# Nanobody mutations against a PadR family regulator

The target is a DNA-binding transcriptional regulator of the PadR family.

Target sequence: MSSAKLLKGTLQTIILKLLEDQDRMYGYEITQRVRELSGGEFNLTEGALYPALHKLEAEGLLETSTELVDGRIRKYYSLSSQGKGEVKTKMNEAATFIEKLQLVLNLKPTVSCTH

Starting nanobody, numbered sequentially along the chain: QLQLVESGGGLVQPGGSLRLSCEASGFTVSLNNLGWYRQAPGKQRELVAYIDSKGTTDYADSVKGRFTISRDNAKNTVYLQMNSLRPEDTAIYYCAKERFKGDENEPEYWGKGTPVTVSS

Predicted starting complex, target first:
Amino acid sequence: MSSAKLLKGTLQTIILKLLEDQDRMYGYEITQRVRELSGGEFNLTEGALYPALHKLEAEGLLETSTELVDGRIRKYYSLSSQGKGEVKTKMNEAATFIEKLQLVLNLKPTVSCTH
Amino acid sequence: QLQLVESGGGLVQPGGSLRLSCEASGFTVSLNNLGWYRQAPGKQRELVAYIDSKGTTDYADSVKGRFTISRDNAKNTVYLQMNSLRPEDTAIYYCAKERFKGDENEPEYWGKGTPVTVSS
């Protein structure tokens, strides 16, 4: 199984976090940013990304805006007021899930010897 | 059946005005994104004005301040008010129903077009 399948379970949280760090992004920027942050390991597909964006928008956590760029209308995503309030909650839920998954799988966190 | 029928084109002198109409059937204008495009002889079709379902508008730089897109939801019609017309505005003007493919718009349906000629 690729890391892309594991990533899919946290994709909404990743999107929300990226948009907290950058004011607005279009879909391609999101894929490039995930690729950069993961050192090339996480390559989001359109089939994973756009359904997640649409669901977050439908839940009221994202807003969209448009801009005419090089003769085409481009759609950008940003956090709504509700979305800004939700990022911390989603991050805490992800952290808790990771901790509990480690316990269920009988894994121990890696401890850095230099820290 | 989805249809877009443009009207209001014609011959006008430089500095004149025209209002184009695009009557839609088979879908609700206020729930969709619409664009006005133009194609001059020998050139590619270009977007000149856009209105989304929220009523937000945008314009190409070449027409900004002179053209206004609007809609009348009761008539299911989109308009393009063209003021201060110039010879370079000469083109066939098309109405289009838009949807986004990923990050960018993609016309789904086109009207037949209405010709506009700006000349003395």
């Amino acid at each position: 199984m690729s890391s892309a399948k594991l990533l899919k379970g946290t994709l909404q949280t990743i999107i929300l976090k990226l948009l907290e760090d950058q004011d607005r992004m279009y879909g391609y920027e999101i894929t490039q940013r995930v690729r950069e942050l993961s050192g090339g390991e996480f390559n989001l597909t359109e089939g994973a990304l756009y359904p997640a964006l649409h669901k977050l928008e439908a839940e009221g956590l994202l807003e969209t805006s448009t801009e005419l760029v090089d003769g085409r209308i481009r759609k950008y995503y940003s956090l709504s007021s509700q979305g800004k309030g939700e990022v911390k909650t989603k991050m805490n839920e992800a952290a808790t899930f990771i901790e509990k998954l480690q316990l269920v799988l009988n894994l121990k966190p890696t401890v850095s010897c230099t820290h | 059946q989805l249809q877009l029928v443009e009207s209001g084109g014609g011959l006008v002198q430089p500095g004149g005005s025209l209002r184009l109409s695009c009557e839609a059937s088979g879908f609700t204008v206020s729930l969709n994104n619409l664009g006005w495009y133009r194609q001059a002889p020998g050139k590619q079709r270009e977007l000149v004005a856009y209105i989304d379902s929220k009523g937000t508008t945008d314009y190409a730089d070449s027409v900004k301040g002179r053209f206004t897109i609007s809609r009348d939801n009761a008539k299911n019609t989109v308009y393009l008010q063209m003021n201060s017309l110039r010879p370079e505005d000469t083109a066939i003007y098309y109405c289009a129903k838009e949807r986004f493919k990923g990050d960018e718009n993609e016309p789904e349906y086109w009207g037949k077009g209405t010709p506009v000629t700006v000349s003395s």

All structures and binding outcomes here are computed predictions, not measurements.

## D52K and F100Y

The first variant combines D52K in CDR2 with F100Y in CDR3, and it scores far below the starting design, our initial baseline. Originally, D52 only grazes target T66, while F100 rests against T66, I73 and K75 on the target's strands. With one charge reversed and a hydroxyl added to the ring, the nanobody cannot be placed reliably, so neither mutation can be singled out.

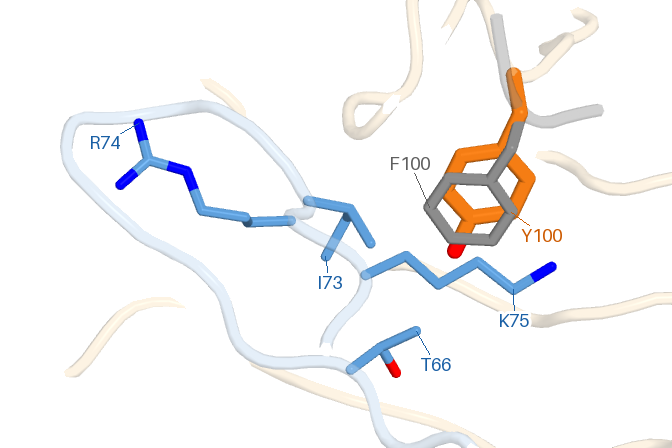
F100Y beside target T66, I73, R74 and K75, with the old side chain gray, the new one orange and target residues blue. Dashes in these pictures mark polar contacts in a single prediction; the description keeps to bonds found in a majority of the models.

## D52I and D103P

Pairing D52I with D103P in CDR3 is strongly disfavored by the calculation. D103 normally hydrogen-bonds to target Y50 and the backbone of G27 and Y28, and its main chain pairs with that of target K75. Proline lacks both the carboxylate and a backbone NH, which could disrupt this network. However, the variant's pose is uncertain, and D52I may contribute.

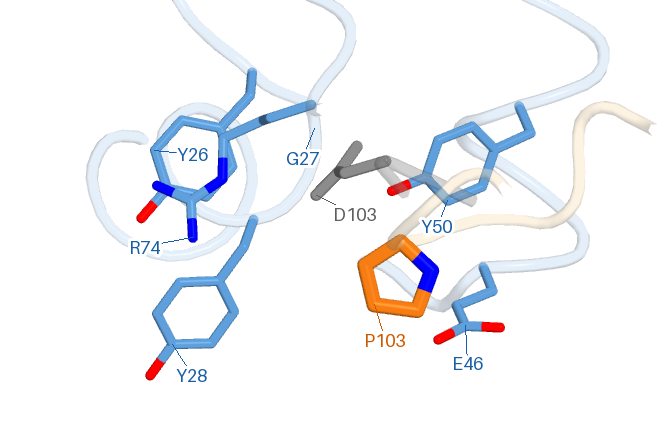
D103P, overlaid on the baseline pose, near target Y26, G27, Y28 and Y50.

## F100W and N105A

With F100W and N105A, both in CDR3, the modelled interface improves, and this variant becomes the baseline. The larger tryptophan keeps the contacts with target T66, I73 and K75 and also reaches R74. Alanine gives up hydrogen bonding to target R72 and part of that to I73, but retains the packing and main-chain pairing with I73. Either mutation could account for the gain.

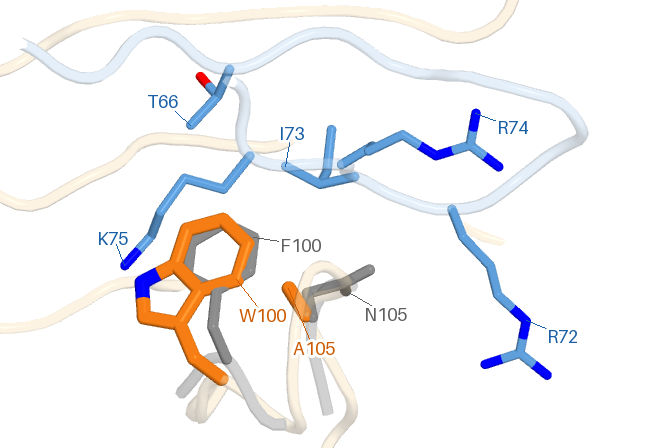
F100W and N105A with target T66, R72, I73, R74 and K75.

## G102R and D103Y

Predicted affinity falls when the neighboring CDR3 mutations G102R and D103Y are made together. Where glycine merely brushes target Y50, arginine lies against it and forms a salt bridge with target E46. Tyrosine, however, loses the aspartate's hydrogen bonds to target G27, Y28 and Y50. Elsewhere, binder E106 gains a salt bridge to target R72, and binder D58 stops packing against target L68. New salt bridges evidently do not guarantee a better prediction.

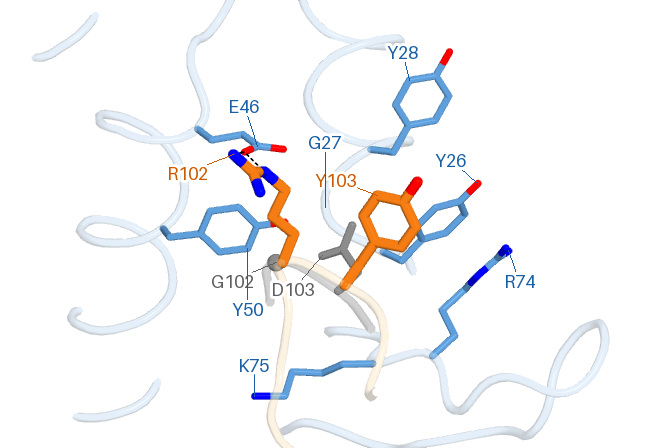
G102R and D103Y among target Y26, G27, Y28, E46 and Y50.

## N32T and W100F

N32T in CDR1, combined with the reversion W100F, scores about level with the baseline and is not adopted. Neither residue at position 32 touches the target consistently. Phenylalanine loses target R74 but still covers T66, I73 and K75. This suggests that either ring serves and that N105A may matter more in the earlier gain, although N32T clouds the comparison.

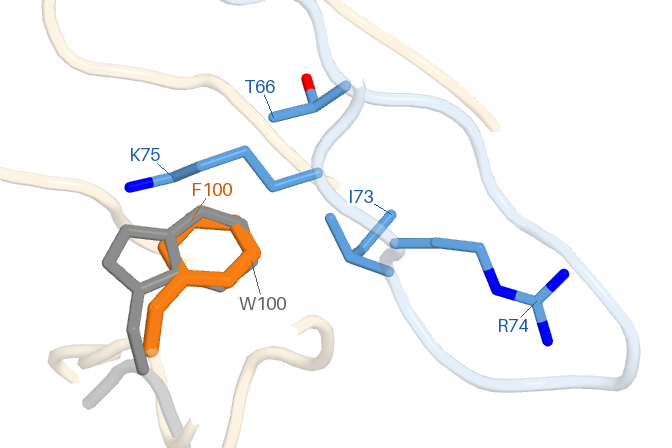
W100F against target T66, I73, R74 and K75.

## N33L

The CDR1 mutation N33L is predicted to be advantageous and joins the baseline. Asparagine makes no lasting target contact, whereas leucine reaches target I73. Binder Y50 in CDR2 also gains packing against target E67 and L68. The leucine probably helps by extending the nonpolar cover around I73, shielding more of it from water.

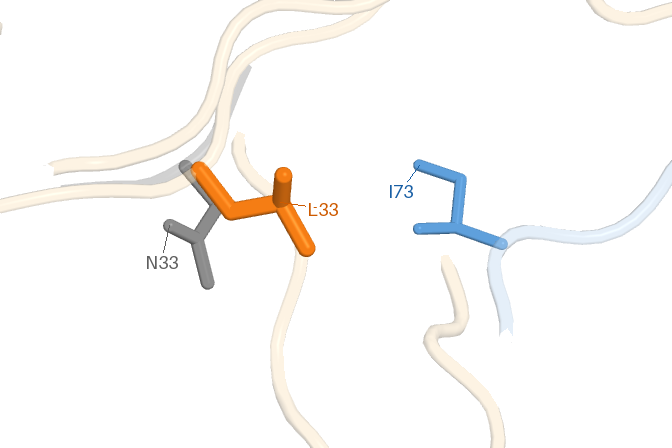
N33L next to target I73.

## A105M

The modelled interface deteriorates sharply with A105M. Methionine preserves alanine's packing and backbone hydrogen bond with target I73, but binder W100 loses contact with that residue. A likely explanation is crowding, in which the longer side chain displaces its neighbor. The baseline keeps alanine.

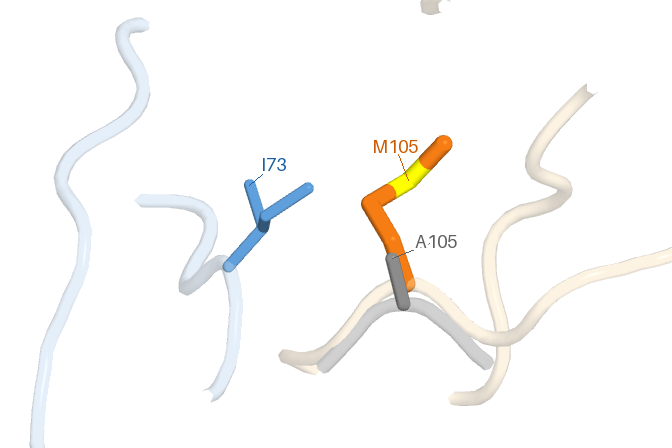
A105M beside target I73.

## D103Y

On its own, D103Y is predicted to be tolerated, with no gain to carry forward. The ring lies against target Y26 and Y28, while its backbone hydrogen-bonds to target Y50 and K75. These contacts may offset the lost bonds to G27 and Y28 and a lost salt bridge between binder E104 and target R74. Suspicion for the earlier decline shifts toward G102R or the combination, though the baseline has since changed.

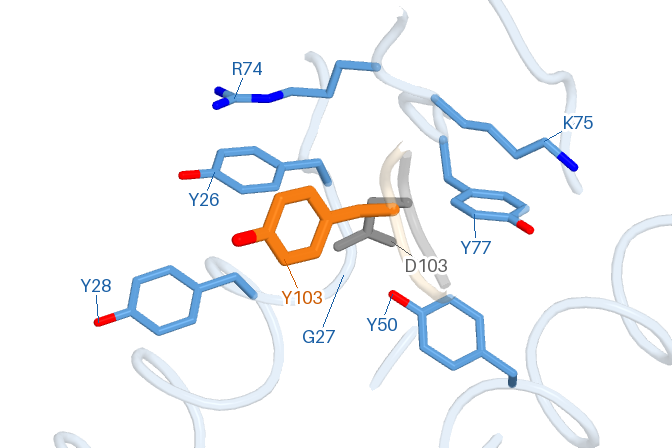
D103Y with target Y26, G27, Y28, Y50, R74 and K75.

## K54N and A105Y

A variant carrying K54N in CDR2 and A105Y scores below the baseline. N54 keeps only the backbone part of lysine's hydrogen bonding to target T64. Y105 spreads across target T66, I73 and K75, while binder W100 loses T66, I73 and R74. As with methionine, a large residue at 105 appears to compete with W100, although K54N may share the cost.

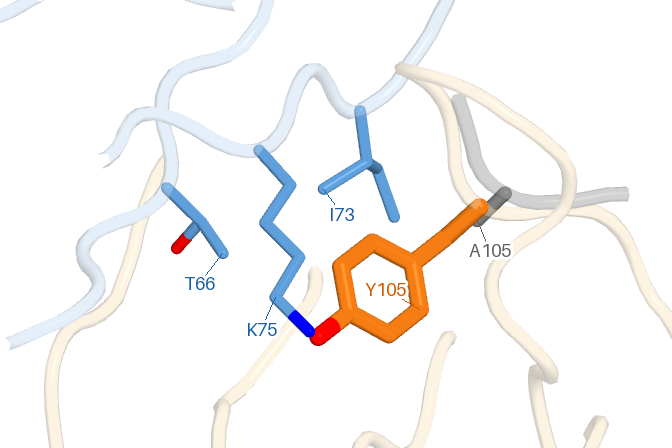
A105Y against target T66, I73 and K75.

## G102S

Predicted affinity is essentially unchanged by G102S, so glycine stays. The small, polar serine hydrogen-bonds to target E46 and sits more fully against target Y50. The contacts do not explain why these additions bring no benefit.

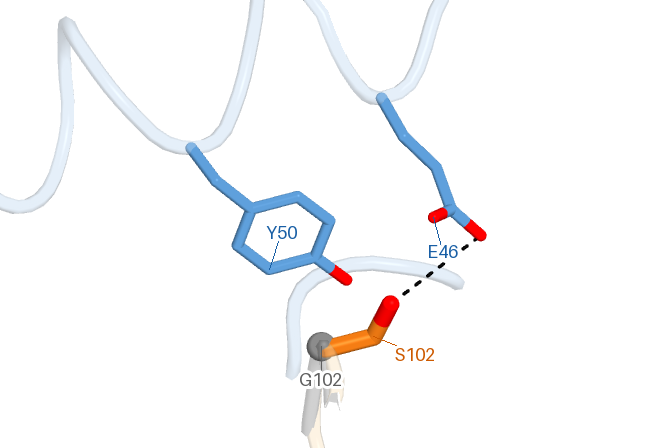
G102S near target E46 and Y50.

## Y50H and D103R

Together, the binder mutations Y50H and D103R are predicted to be severely damaging. In the baseline, binder Y50 lies across target T66, E67, L68 and I73 and hydrogen-bonds to T66 and the E67 backbone. Histidine has a shorter reach, while arginine at 103 would bring positive charge near target R74 and K75. Either could be harmful, but no dependable pose emerges to distinguish them.

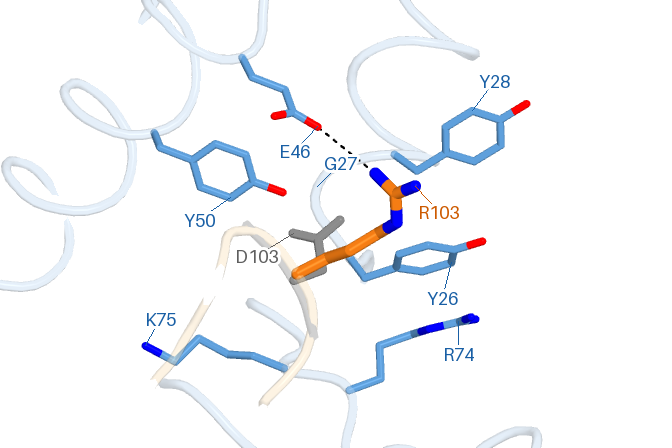
D103R among target Y26, G27, Y28, Y50, R74 and K75.

## D103T

The calculation treats D103T as roughly neutral, and aspartate is retained. Threonine keeps hydrogen bonds to the backbone of target G27 and K75 and nestles against Y26, G27, K75 and Y77, but loses the bonds to Y28 and Y50. Binder E104 gains packing with target R74 and loses a salt bridge to R72. Aspartate, tyrosine and threonine all pair with the K75 main chain, which may be why each is acceptable.

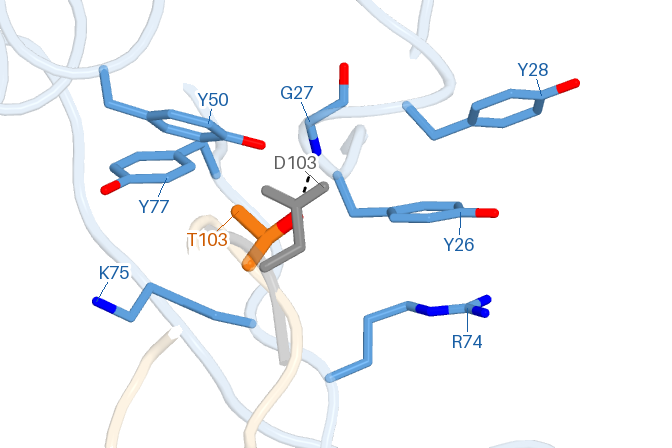
D103T with target Y26, G27, Y28, Y50, K75 and Y77.

## K54H

K54H scores about the same as the baseline and is set aside. Lysine hydrogen-bonds to target T64, which the shorter histidine scarcely reaches. Those bonds seem to contribute little, perhaps because water can replace them.

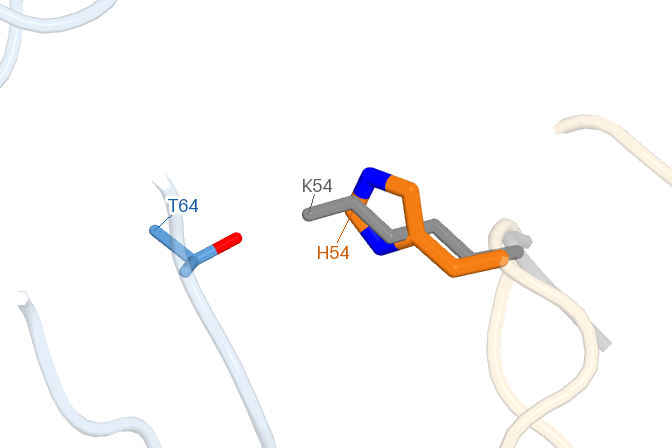
K54H beside target T64.

## D58N

Removing a CDR2 charge through D58N leaves predicted affinity about where it is, and the baseline stands. Aspartate touches target L68 and accepts a hydrogen bond from its backbone, whereas asparagine only skims target T66, E67 and L68. This polar contact also appears dispensable.

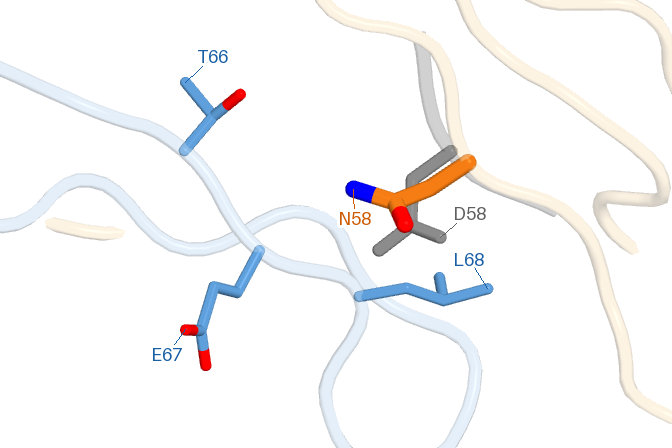
D58N near target T66, E67 and L68.

## E104W

E104W in CDR3 is favored by the calculation and enters the baseline. Glutamate forms salt bridges with target R72 and R74. Tryptophan gives these up and instead covers target V69, R72, I73 and R74, while binder D103 also gains contact with R74. Arginine offers an aliphatic stem and a flat, charged tip, both good partners for an aromatic ring, so broad packing plausibly outweighs the lost charge pairing.

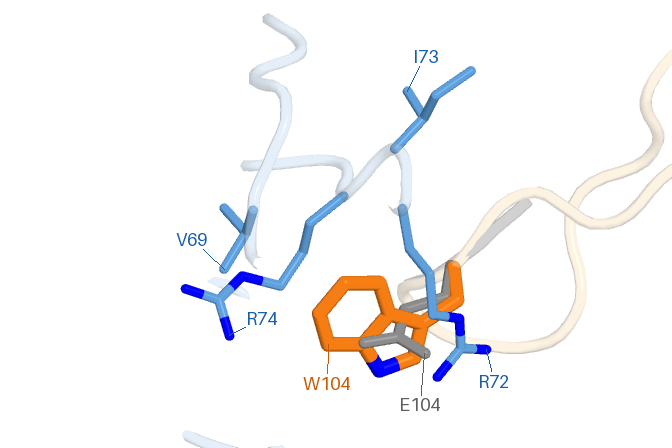
E104W against target V69, R72, I73 and R74.

## W104D and A105M

When W104D accompanies A105M, predicted affinity falls steeply, and neither is kept. Aspartate restores the salt bridges to target R72 and R74 but loses packing with V69, I73 and R74. Binder D103 also parts from R74, and W100 again loses I73. Because A105M is heavily disfavored alone, the share due to W104D is unknown.

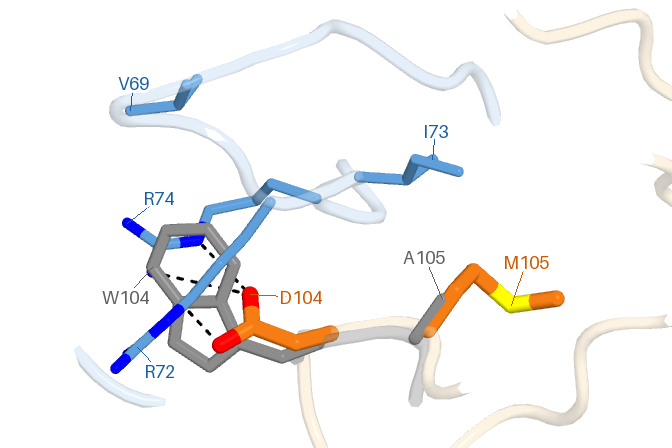
W104D and A105M with target V69, R72, I73 and R74.

## N33L, F100W, E104W and N105A together

The best design of the series carries these four mutations and scores far above the start, with a confidently predicted interface.

Final sequence: QLQLVESGGGLVQPGGSLRLSCEASGFTVSLNLLGWYRQAPGKQRELVAYIDSKGTTDYADSVKGRFTISRDNAKNTVYLQMNSLRPEDTAIYYCAKERWKGDWAEPEYWGKGTPVTVSS

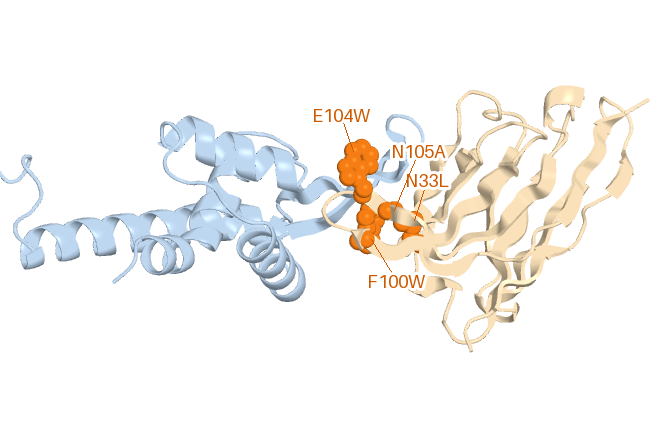
The whole final complex, with the target pale blue, the binder pale orange and side chains that differ from the start as orange spheres.

The predictions favor a binder that surrounds target I73 and covers the adjoining strands with nonpolar and aromatic side chains. Leucine at 33 and tryptophan at 104 each help as single mutations, the latter even beside the target's arginines. Binder L47, Y50 and a ring at 100, apparently either tryptophan or phenylalanine, supply much of the remaining cover. Alanine suits position 105, where the backbone pairs with target I73 and a small side chain seems to leave room for W100.

Position 103 pairs with the backbone of target K75 and accepts aspartate, threonine or tyrosine, while the polar substitutions K54H, D58N and G102S make little predicted difference. The calculations argue most directly against bulk at 105. They also disfavor variants carrying lysine or isoleucine at 52, histidine at 50, tyrosine at 100, arginine at 102, or proline or arginine at 103, though each of these appears only alongside another mutation.